# Reading a Helical Interface: A Minibinder Against FlgN

The target was the flagellar protein FlgN from Priestia, possibly one domain of it. FlgN is known as a chaperone for flagellar hook-associated proteins.

Target sequence: MNVQEIQTILEKQVTLHKSLSVIVKEKTNFIIKQDVKALTASLQKEQSHIAAISALETKRIEAMEKSGHAARSIEEIAGSFSEYSILIPFQKQLIDIIQDIKYANDLNNQLLTQSLQLIHTELDLLVPSKRENSFNYTKTNNRSFQSNSIFNSKA

The binder was a minibinder of 64 residues, a long helix followed by a loop and a second helix.

Starting binder sequence: MSKIEEKEELKKLIKTLIEIQNMSDLVTIMVYFGIKDDGSKKSKEAKKIIKKYKKVVDKLEKKL

A model of the two together, with the target as the first chain:
Amino acid sequence: MNVQEIQTILEKQVTLHKSLSVIVKEKTNFIIKQDVKALTASLQKEQSHIAAISALETKRIEAMEKSGHAARSIEEIAGSFSEYSILIPFQKQLIDIIQDIKYANDLNNQLLTQSLQLIHTELDLLVPSKRENSFNYTKTNNRSFQSNSIFNSKA
Amino acid sequence: MSKIEEKEELKKLIKTLIEIQNMSDLVTIMVYFGIKDDGSKKSKEAKKIIKKYKKVVDKLEKKL
Repeated sequence: MNVQEIQTILEKQVTLHKSLSVIVKEKTNFIIKQDVKALTASLQKEQSHIAAISALETKRIEAMEKSGHAARSIEEIAGSFSEYSILIPFQKQLIDIIQDIKYANDLNNQLLTQSLQLIHTELDLLVPSKRENSFNYTKTNNRSFQSNSIFNSKA
Repeated sequence: MSKIEEKEELKKLIKTLIEIQNMSDLVTIMVYFGIKDDGSKKSKEAKKIIKKYKKVVDKLEKKL
């Protein structure tokens, strides 16, 4: 019973991550083209997937707690209890898809950062008074999230 | 809309895209550790970092 609930949640996670992978990979071309309409639609789809994935992960944690495996990973319980070994194929699928998404996100982050730098240069050329204001480092504190990405901070 | 206004709007969109992409990274790494965490000291340290970033992401989600 509890294994089947966890399996169902992992199946939905695989489906959502496959869909997210497509969205993230398609976004690369939209960033290069600066396609505002396509980027806006991609943003909305990505937000929906993030919310759904987060909700499913919460449900998976709750299901693990009900099964007496609080704070344990799928790898840990499948290694200790043979009835949970049925979850291993979904674990392997998720690991592969997450790595694909990470690679695509890293590429897109580089392209988005470059596009932002280009826009700043274009604005400086269009507004002469802004060309004189080179000492202003208070653009936004939001840049801290780019430098604090979990995947980038592990280096 | 002027060229300046168009570039300012695109700038805002790109900044939002970066924020959403950071949320995507956080959520997928949370799932990764839910399925792959081996209970090691490195895994425990990574989970602390993830908790810290989740608080930041939660604040940003309420803005969006």

Structures and outcomes alike were computed, not measured; no assay stands behind any of them.

In the starting model, the binder's first helix lay along a mostly helical face of the target. Near its beginning, I4 met the target's L126, and K7 formed a salt bridge with E122. Further along, L13, L17 and I20 faced a greasy strip containing the target's V36, L39 and L43. Q21, S24 and D25 sat beside the target's N105. Toward the end of the helix, V31, Y32 and I35 lay near the target's I95 and I98, and K36 paired with E75. The second helix made no steady contact.

Each mutant below was compared with the working design, meaning the best binder so far.

## Q21I, S24I, T28L

All three changes fell on the first helix. The side chain of Q21 hydrogen-bonded to the backbone of the target's N105 and lay against N108 and N109. S24 touched I50 and hydrogen-bonded to N105, while T28 rested on I98.

Q21I, S24I and T28L together likely made a tighter binder than the starting design, and this mutant became the working design. I21 kept the asparagine contacts and added the target's L112, I24 reached E46 as well as I50, and L28 added I101 and K102. The probable reason is that greasy side chains suited the hydrophobic residues here better than polar ones, though the three changes were not separated.

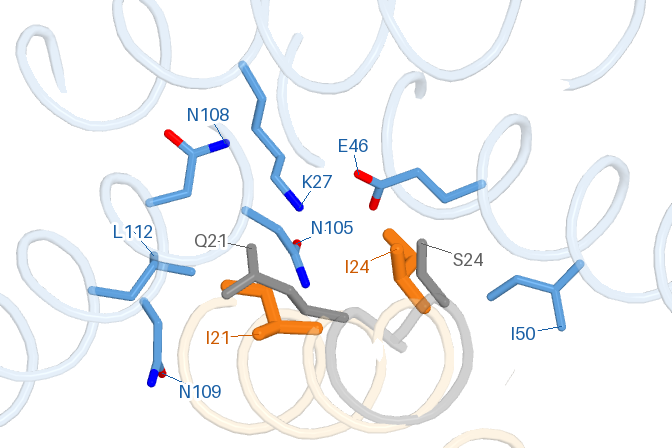
Q21I and S24I beside the target's E46, I50, N105 and L112, with the old side chains in gray, the new ones in orange and the target's residues in blue. Only one of the repeated predictions is pictured each time, with dashes for its possible hydrogen bonds; some don't hold up in repeat predictions, and the text doesn't count them.

## L10R, T16N, I24W

L10 packed against the target's I119, T16 against L43, and I24 against E46, I50 and N105. The mutant put a positive charge at 10, a polar amide at 16 and a large aromatic ring at 24.

The predicted grip of this variant on the target loosened by a wide margin, so the working design stayed as it was. R10 gained a hydrogen bond to the target's Q34 and kept I119, but N16 lost its hold on L43. W24 spread over L20, E46, H49, I50 and I53 and no longer met N105. More contacts at 24 did not rescue the mutant; placing polar groups at 10 and 16, near greasy residues, may have been part of the cost.

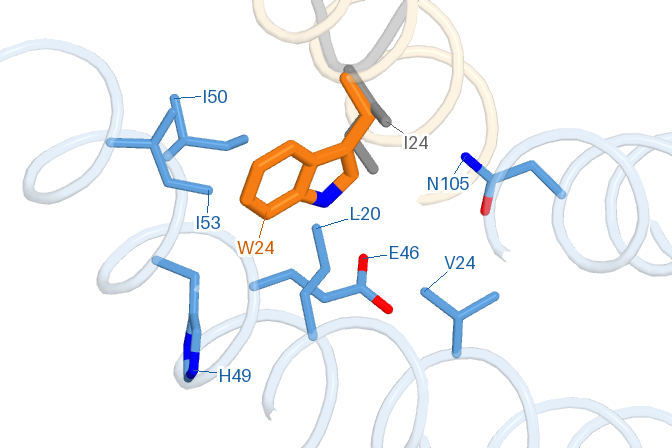
I24W, with the target's L20, E46, H49, I50, I53 and N105 drawn.

## K7I, K11H, K15L

These three lysines lined the early part of the helix. K7 held a salt bridge with the target's E122 and packed on L123, K11 lay on I119 and H120, and K15 on L116.

Carrying K7I, K11H and K15L, the binder was expected to attach with equal firmness, and the working design was kept. I7 still touched E122 and L123 without the salt bridge, H11 gained a hydrogen bond to the target's H120, and L15 stayed on L116. Perhaps the lost charge pairing and the added greasy surface balanced out.

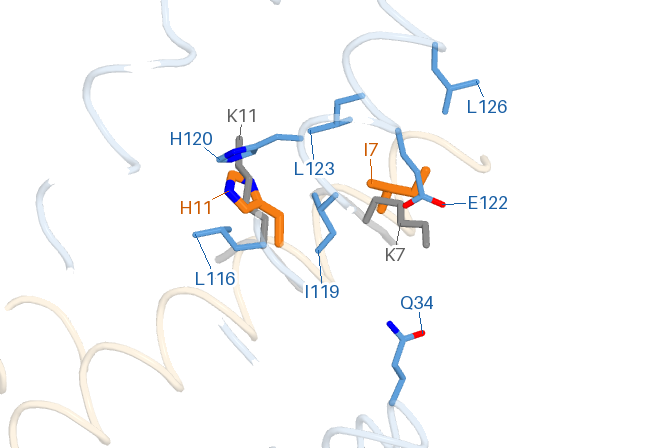
K7I and K11H, with the target's L116, I119, H120, E122 and L123 drawn.

## I14M, I21H, V31L

I14 sat among the target's L112, S115 and L116. I21 covered N105, N108, N109 and L112, and V31 touched H17, L94 and I98. The changes brought in a flexible methionine, a polar ring and a slightly longer greasy chain.

With I14M, I21H and V31L, the modelled association seemed to deteriorate, and the mutant was set aside. M14 kept only S115. H21 lost N108 and L112, while L31 exchanged H17 and L94 for E57. Lost greasy contact is a likely reason, but no single change can be blamed.

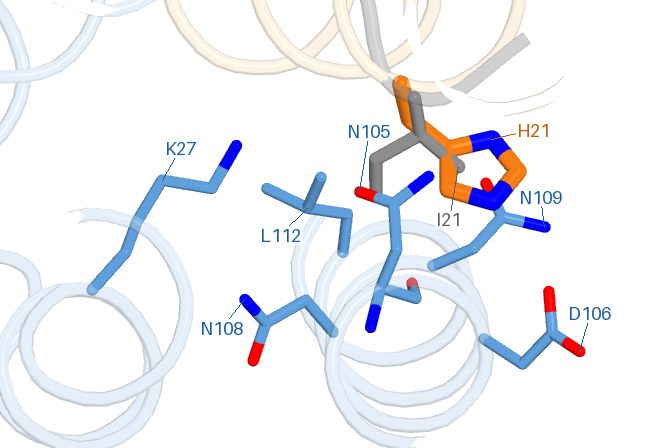
I21H, with the target's N105, D106, N108, N109 and L112 drawn.

## K11I, I35L, L60F

K11 packed on the target's I119 and H120. Near the helix's end, I35 contacted R60, I74, Q91 and L94, and its backbone bonded to Q91. L60, on the second helix, had no steady target contact.

K11I, I35L and L60F together likely made the binder tighter than the working design, and the mutant took its place. I11 added the target's L116 to its old contacts. L35 kept R60, Q91 and L94 but gave up I74, and F60 only grazed Q47 and I50. Replacing a charge with a greasy side chain beside L116 and I119 may have helped; the individual shares are unknown.

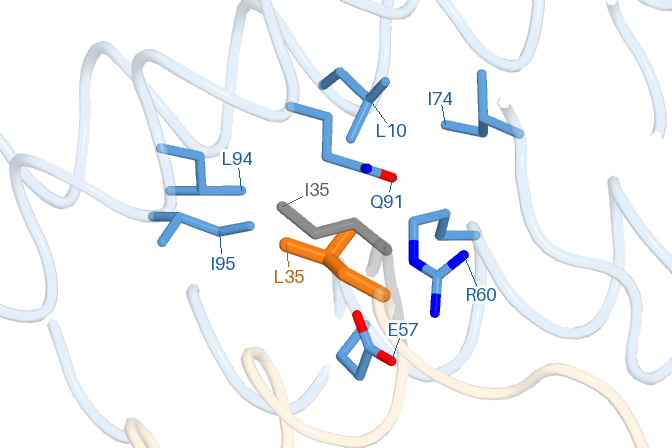
I35L, with the target's R60, I74, Q91 and L94 drawn.

## I20V, V27L, K63T

I20 packed on the target's L43, E46, Q47 and I50, and V27 on I50 and I53. K63, on the second helix, touched nothing steadily.

The predicted grip of this variant neither tightened nor loosened, so the working design stood. V20 kept L43 and E46 but lost Q47 and I50, L27 added S54, and T63 remained without contact. The two interface changes were conservative swaps between greasy residues, which may be why so little changed.

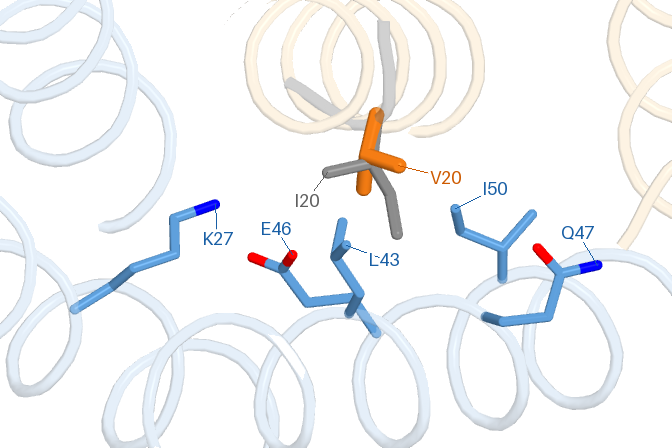
I20V, with the target's L43, E46, Q47 and I50 drawn.

## M23W, L28K, I29F

M23 brushed the target's I50, and L28 packed on I98 and I101. I29 had no steady target contact. Two of the changes added aromatic bulk, while the one at 28 replaced a greasy chain with a charged one.

Carrying M23W, L28K and I29F, the binder was predicted to attach less firmly, and the working design was retained. W23 gained firmer contact with I50 and added Q47, but K28 lost I101 and lay against the target's K102. Two positive charges side by side offer a plausible reason. F29 still touched nothing.

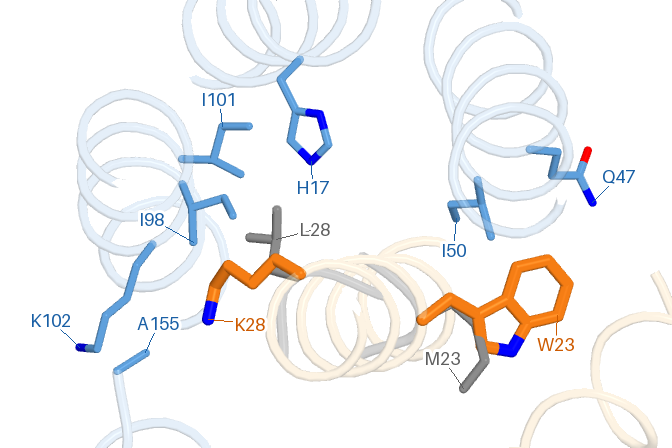
M23W and L28K, with the target's Q47, I50, I98, I101 and K102 drawn.

## I11A, F33S, L64Y

I11 now packed on the target's L116, I119 and H120. F33 had no steady contact, and L64, at the tail, lay on Q47.

With I11A, F33S and L64Y, the computed association seemed to deteriorate, and the mutant was not carried forward. A11 only grazed L116 and I119, S33 brushed S73, and Y64 traded Q47 for slight touches on T40 and Q44. Alanine is probably too small to fill the place isoleucine held, although the other changes may have contributed.

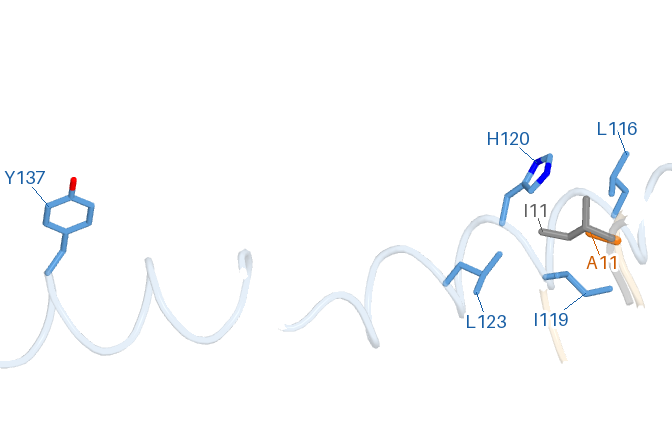
I11A, with the target's L116, I119, H120 and L123 drawn.

## E8H, I11M, D38Y

E8 grazed the target's L123, and I11 covered L116, I119 and H120. D38, in the loop, lightly touched A71, R72, S73 and E76.

E8H, I11M and D38Y together likely made the binder looser than the working design, which stayed in place. H8 packed more fully on L123. M11 reached L123 and kept L116, but lost I119 and H120, while Y38 lost its loop contacts. The contacts do not show which change mattered most.

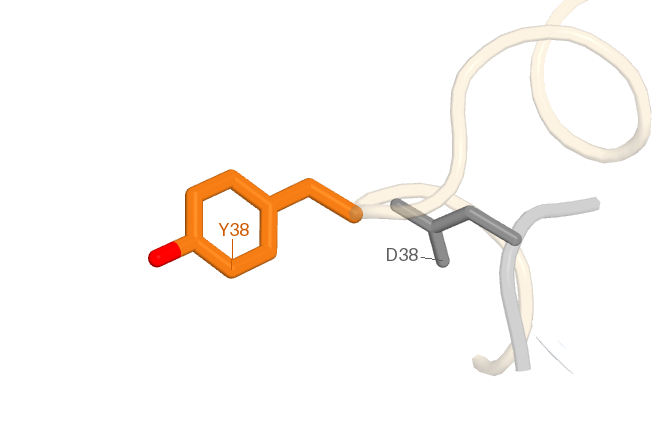
D38Y, with the old binder laid onto the new pose and no target residue close enough to be drawn.

## Y32I, G34E, E61I

Y32 packed on the target's I95 and F151. The backbone of G34 bonded to R60, and E61, on the second helix, lay on A51.

The predicted grip of this variant loosened, and the working design was kept. I32 moved its contact to I98. E34 kept the backbone bond to R60 but placed its negative charge near the target's E57, a likely source of repulsion. I61 left A51 for L43, Q44 and Q47, so that greasy change did not lift the group.

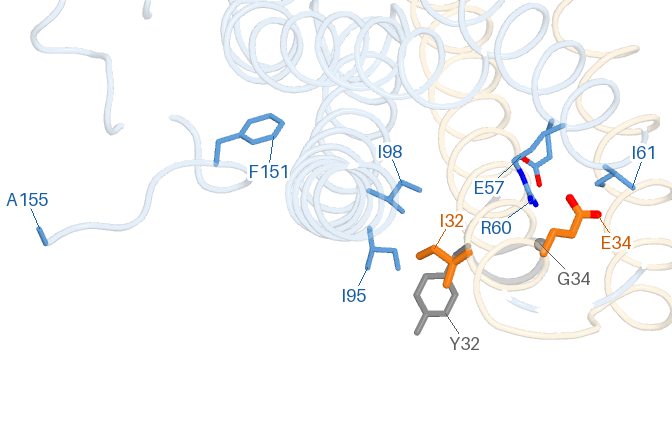
Y32I and G34E, with the target's E57, R60, I95, I98 and F151 drawn.

## I21K, F33Q, F60L

I21 packed on the target's N105, N108 and N109, with a backbone bond to N105. F33 had no steady contact, and F60 merely grazed Q47 and I50.

Carrying I21K, F33Q and F60L, the binder was expected to attach less firmly, so nothing was carried forward. K21 formed a salt bridge with the target's D106 but lost N108; Q33 touched nothing, and L60 lost its slight contacts. The new charge pair did not offset the rest, and the contacts do not fully explain why.

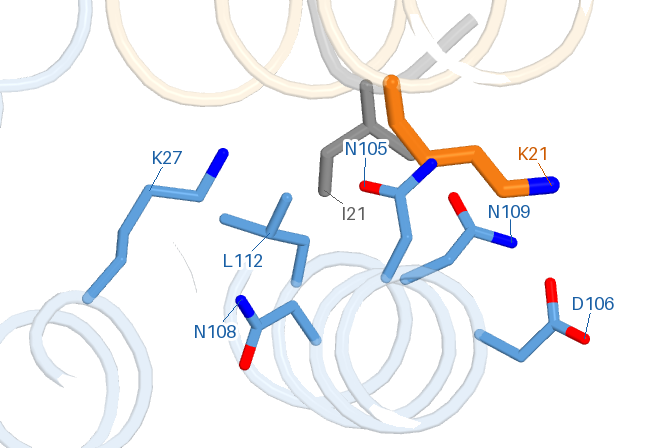
I21K, with the target's N105, D106, N108 and N109 drawn.

## I4Y, D25A, G39P

I4 packed on the target's L123, L126 and V127. D25 hydrogen-bonded to N105 despite sitting near the like-charged D106. In the loop, the backbone of G39 paired with that of A71.

With I4Y, D25A and G39P, the modelled association seemed to deteriorate, and the working design remained. Y4 lost L126, and A25 merely grazed N105. P39 packed on R72 without the backbone bond to A71. Proline's limited capacity for backbone hydrogen bonding may have hurt here, but the three effects cannot be separated.

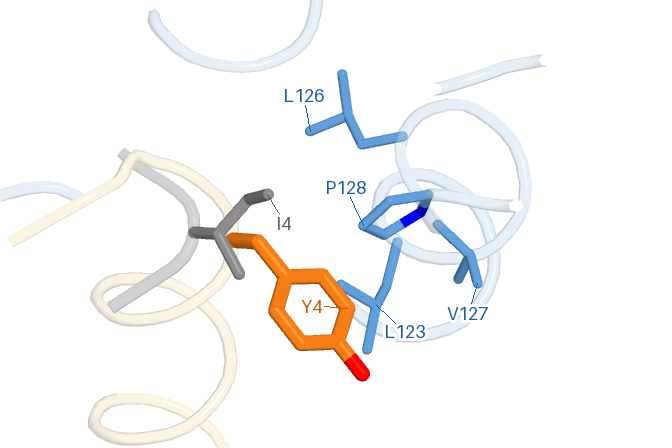
I4Y, with the target's L123, L126, V127 and P128 drawn.

## I14L, L28F, E61L

I14 packed on the target's L112, S115 and L116, L28 on I98 and I101, and E61 on A51. The changes were a swap of shape at 14, an aromatic ring at 28 and a charge replaced by a greasy chain at 61.

I14L, L28F and E61L together likely made a tighter binder than the working design, and this mutant replaced it. L14 kept the same three neighbors. F28 added H17 and L20 to I98 and I101, while L61 added I50 and Q47, including a backbone bond to Q47. The broader greasy contact at 28 and 61 is a reasonable explanation, with the credit still shared.

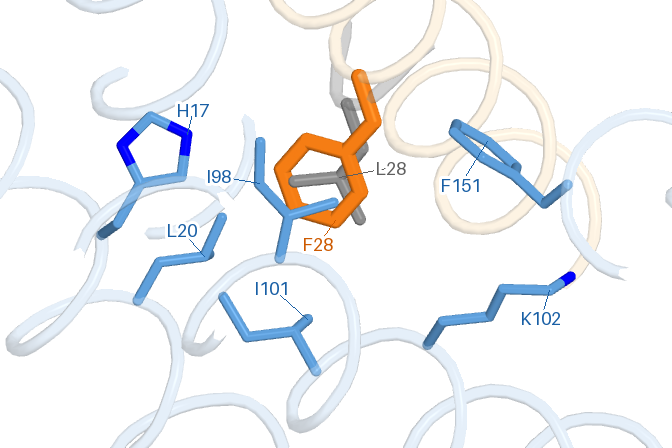
L28F, with the target's H17, L20, I98 and I101 drawn.

## L13F, I21R, I29T

L13 packed on the target's V36, and I21 on N105, N108 and N109. I29 had no steady contact.

The predicted grip of this variant neither tightened nor loosened, and the working design was kept. F13 added L39. R21 gained a salt bridge with D106 and hydrogen bonds to N105 and N109, while T29 still touched nothing. Elsewhere, L14 lost L112 and K36 lost its salt bridge with E75, so gains and losses may have canceled.

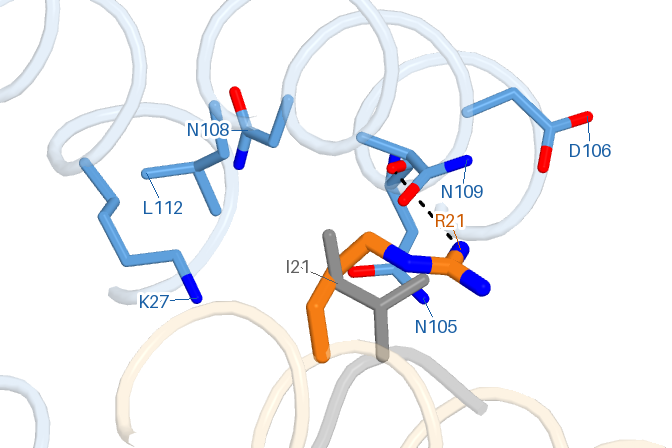
I21R, with the target's N105, D106, N108 and N109 drawn.

## L17Y, D25L, M30N

L17 sat among the target's L39, L43 and L112. In the current model, D25 had no steady contact, and M30 grazed S54 and E57.

Carrying L17Y, D25L and M30N, the binder was predicted to attach far less firmly, and the mutant was dropped. Y17 kept all three greasy neighbors and gained a hydrogen bond to T40, and L25 touched K102 and N105, but N30 lost its light contacts. The binder's placement also shifted, costing L14 its hold on L112 and T16 its hold on L43. That shift may account for the loss, though its trigger is unclear.

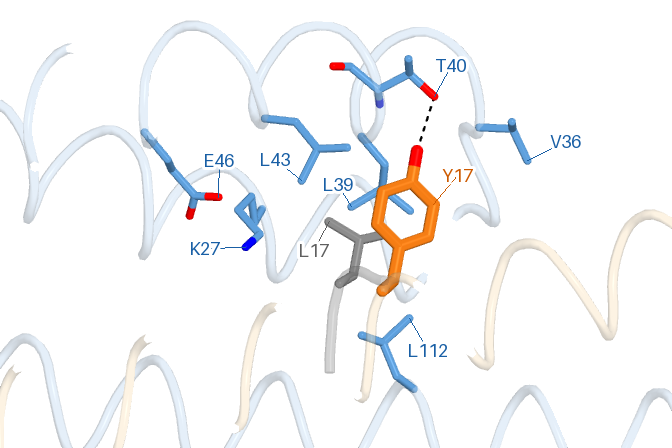
L17Y, with the target's L39, T40, L43 and L112 drawn.

## K36V, D37G, L64I

K36 held a salt bridge with the target's E75. D37 packed on A71 and made backbone bonds with R72 and S73, and L64 lay on Q47.

With K36V, D37G and L64I, the computed association seemed to deteriorate, and the working design was unchanged. V36 made a backbone bond to S73 but could not pair with E75. G37 only grazed S73, and I64 stayed on Q47. Losing the opposite-charge pair at 36 probably contributed, alongside the weakened loop.

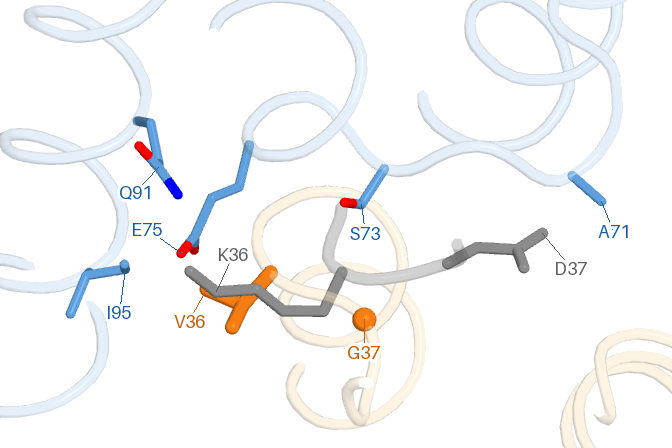
K36V and D37G, with the target's A71, S73, E75, Q91 and I95 drawn.

## I4K, K47V, L61M

I4 packed on the target's L123, L126 and V127. On the second helix, K47 grazed A71, and L61 covered Q47, I50 and A51, with a backbone bond to Q47.

I4K, K47V and L61M together likely made a much looser binder than the working design, so none was carried forward. K4 kept only L123, V47 touched nothing, and M61 shifted to L43 and Q44 without the backbone bond. A charged side chain was probably a poor match for the greasy patch around 4, but the other changes may share the blame.

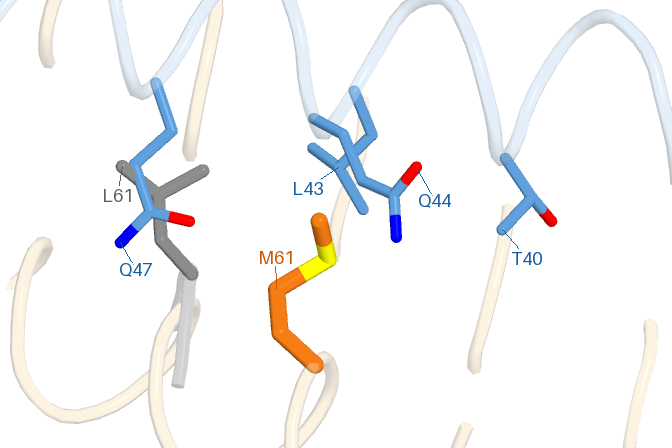
L61M, with the old binder laid onto the new pose and the target's T40, L43, Q44 and Q47 drawn.

## L13V, D25W, L35W

L13 packed on the target's V36, and L35 on R60 and Q91. D25 had no steady contact. One greasy side chain became smaller, and two positions received large aromatic rings.

The predicted grip of this variant loosened greatly, and the working design stood. The model did not settle on a reliable placement for the binder, so the new contacts cannot be read. Bulk at 25 and 35 may have been hard to accommodate, but that remains a guess.

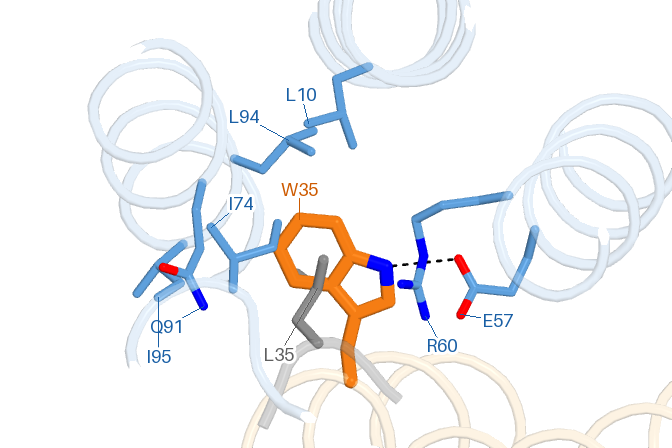
L35W, with the target's E57, R60, I74, Q91 and L94 drawn.

## The best design

The best design was the mutant that introduced I14L, L28F and E61L, built on the earlier K11I, I35L, L60F, Q21I and S24I. It was predicted to bind far better than the starting design.

Best binder sequence: MSKIEEKEELIKLLKTLIEIINMIDLVFIMVYFGLKDDGSKKSKEAKKIIKKYKKVVDKFLKKL

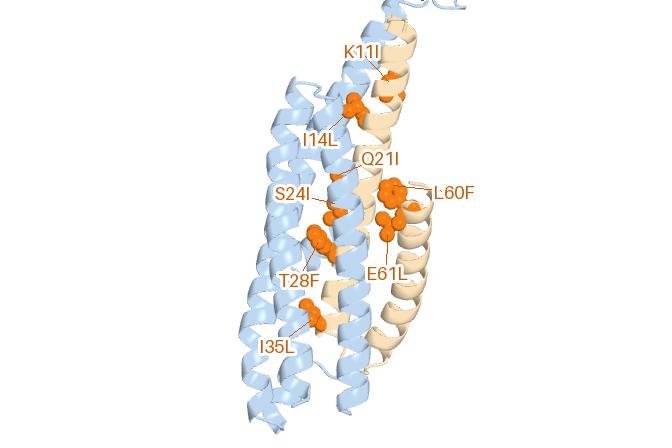
The whole final complex, with the target in pale blue, the binder in pale orange and the side chains that differ from the start as orange spheres.

## What this target wants from a binder

The predictions favor a long helix with a continuous greasy face. At its start, I4 suited the target's L123, L126 and V127; tyrosine and lysine there both came in losing groups. At 11, isoleucine fitted L116, I119 and H120, while alanine and methionine appeared in weaker mutants. Leucine at 14 accompanied a gain and methionine a loss.

In the middle, L17 and I20 met the target's L39 and L43. Position 20 tolerated valine in a neutral group, and 13 tolerated phenylalanine. Position 21 was less clear: isoleucine came with a gain, arginine held even, and histidine and lysine came with losses, so polar contacts with N105 or D106 were no guarantee of improvement.

Position 28 favored a greasy side chain against I98 and I101, with phenylalanine also reaching H17 and L20; lysine beside K102 came with a loss. Leucine was favored at 35, and at 61 it did better in its group than isoleucine or methionine did in theirs. K36 appeared useful opposite E75, as did an intact loop at 37 and 39 near A71 to S73.

The predictions advise against charges in greasy patches, a negative charge at 34 near E57, and trusting contact gains alone. W24 and Y17 both gained contacts in mutants that were predicted to be far weaker. Because changes came in groups, these are preferences to test one at a time, not settled rules.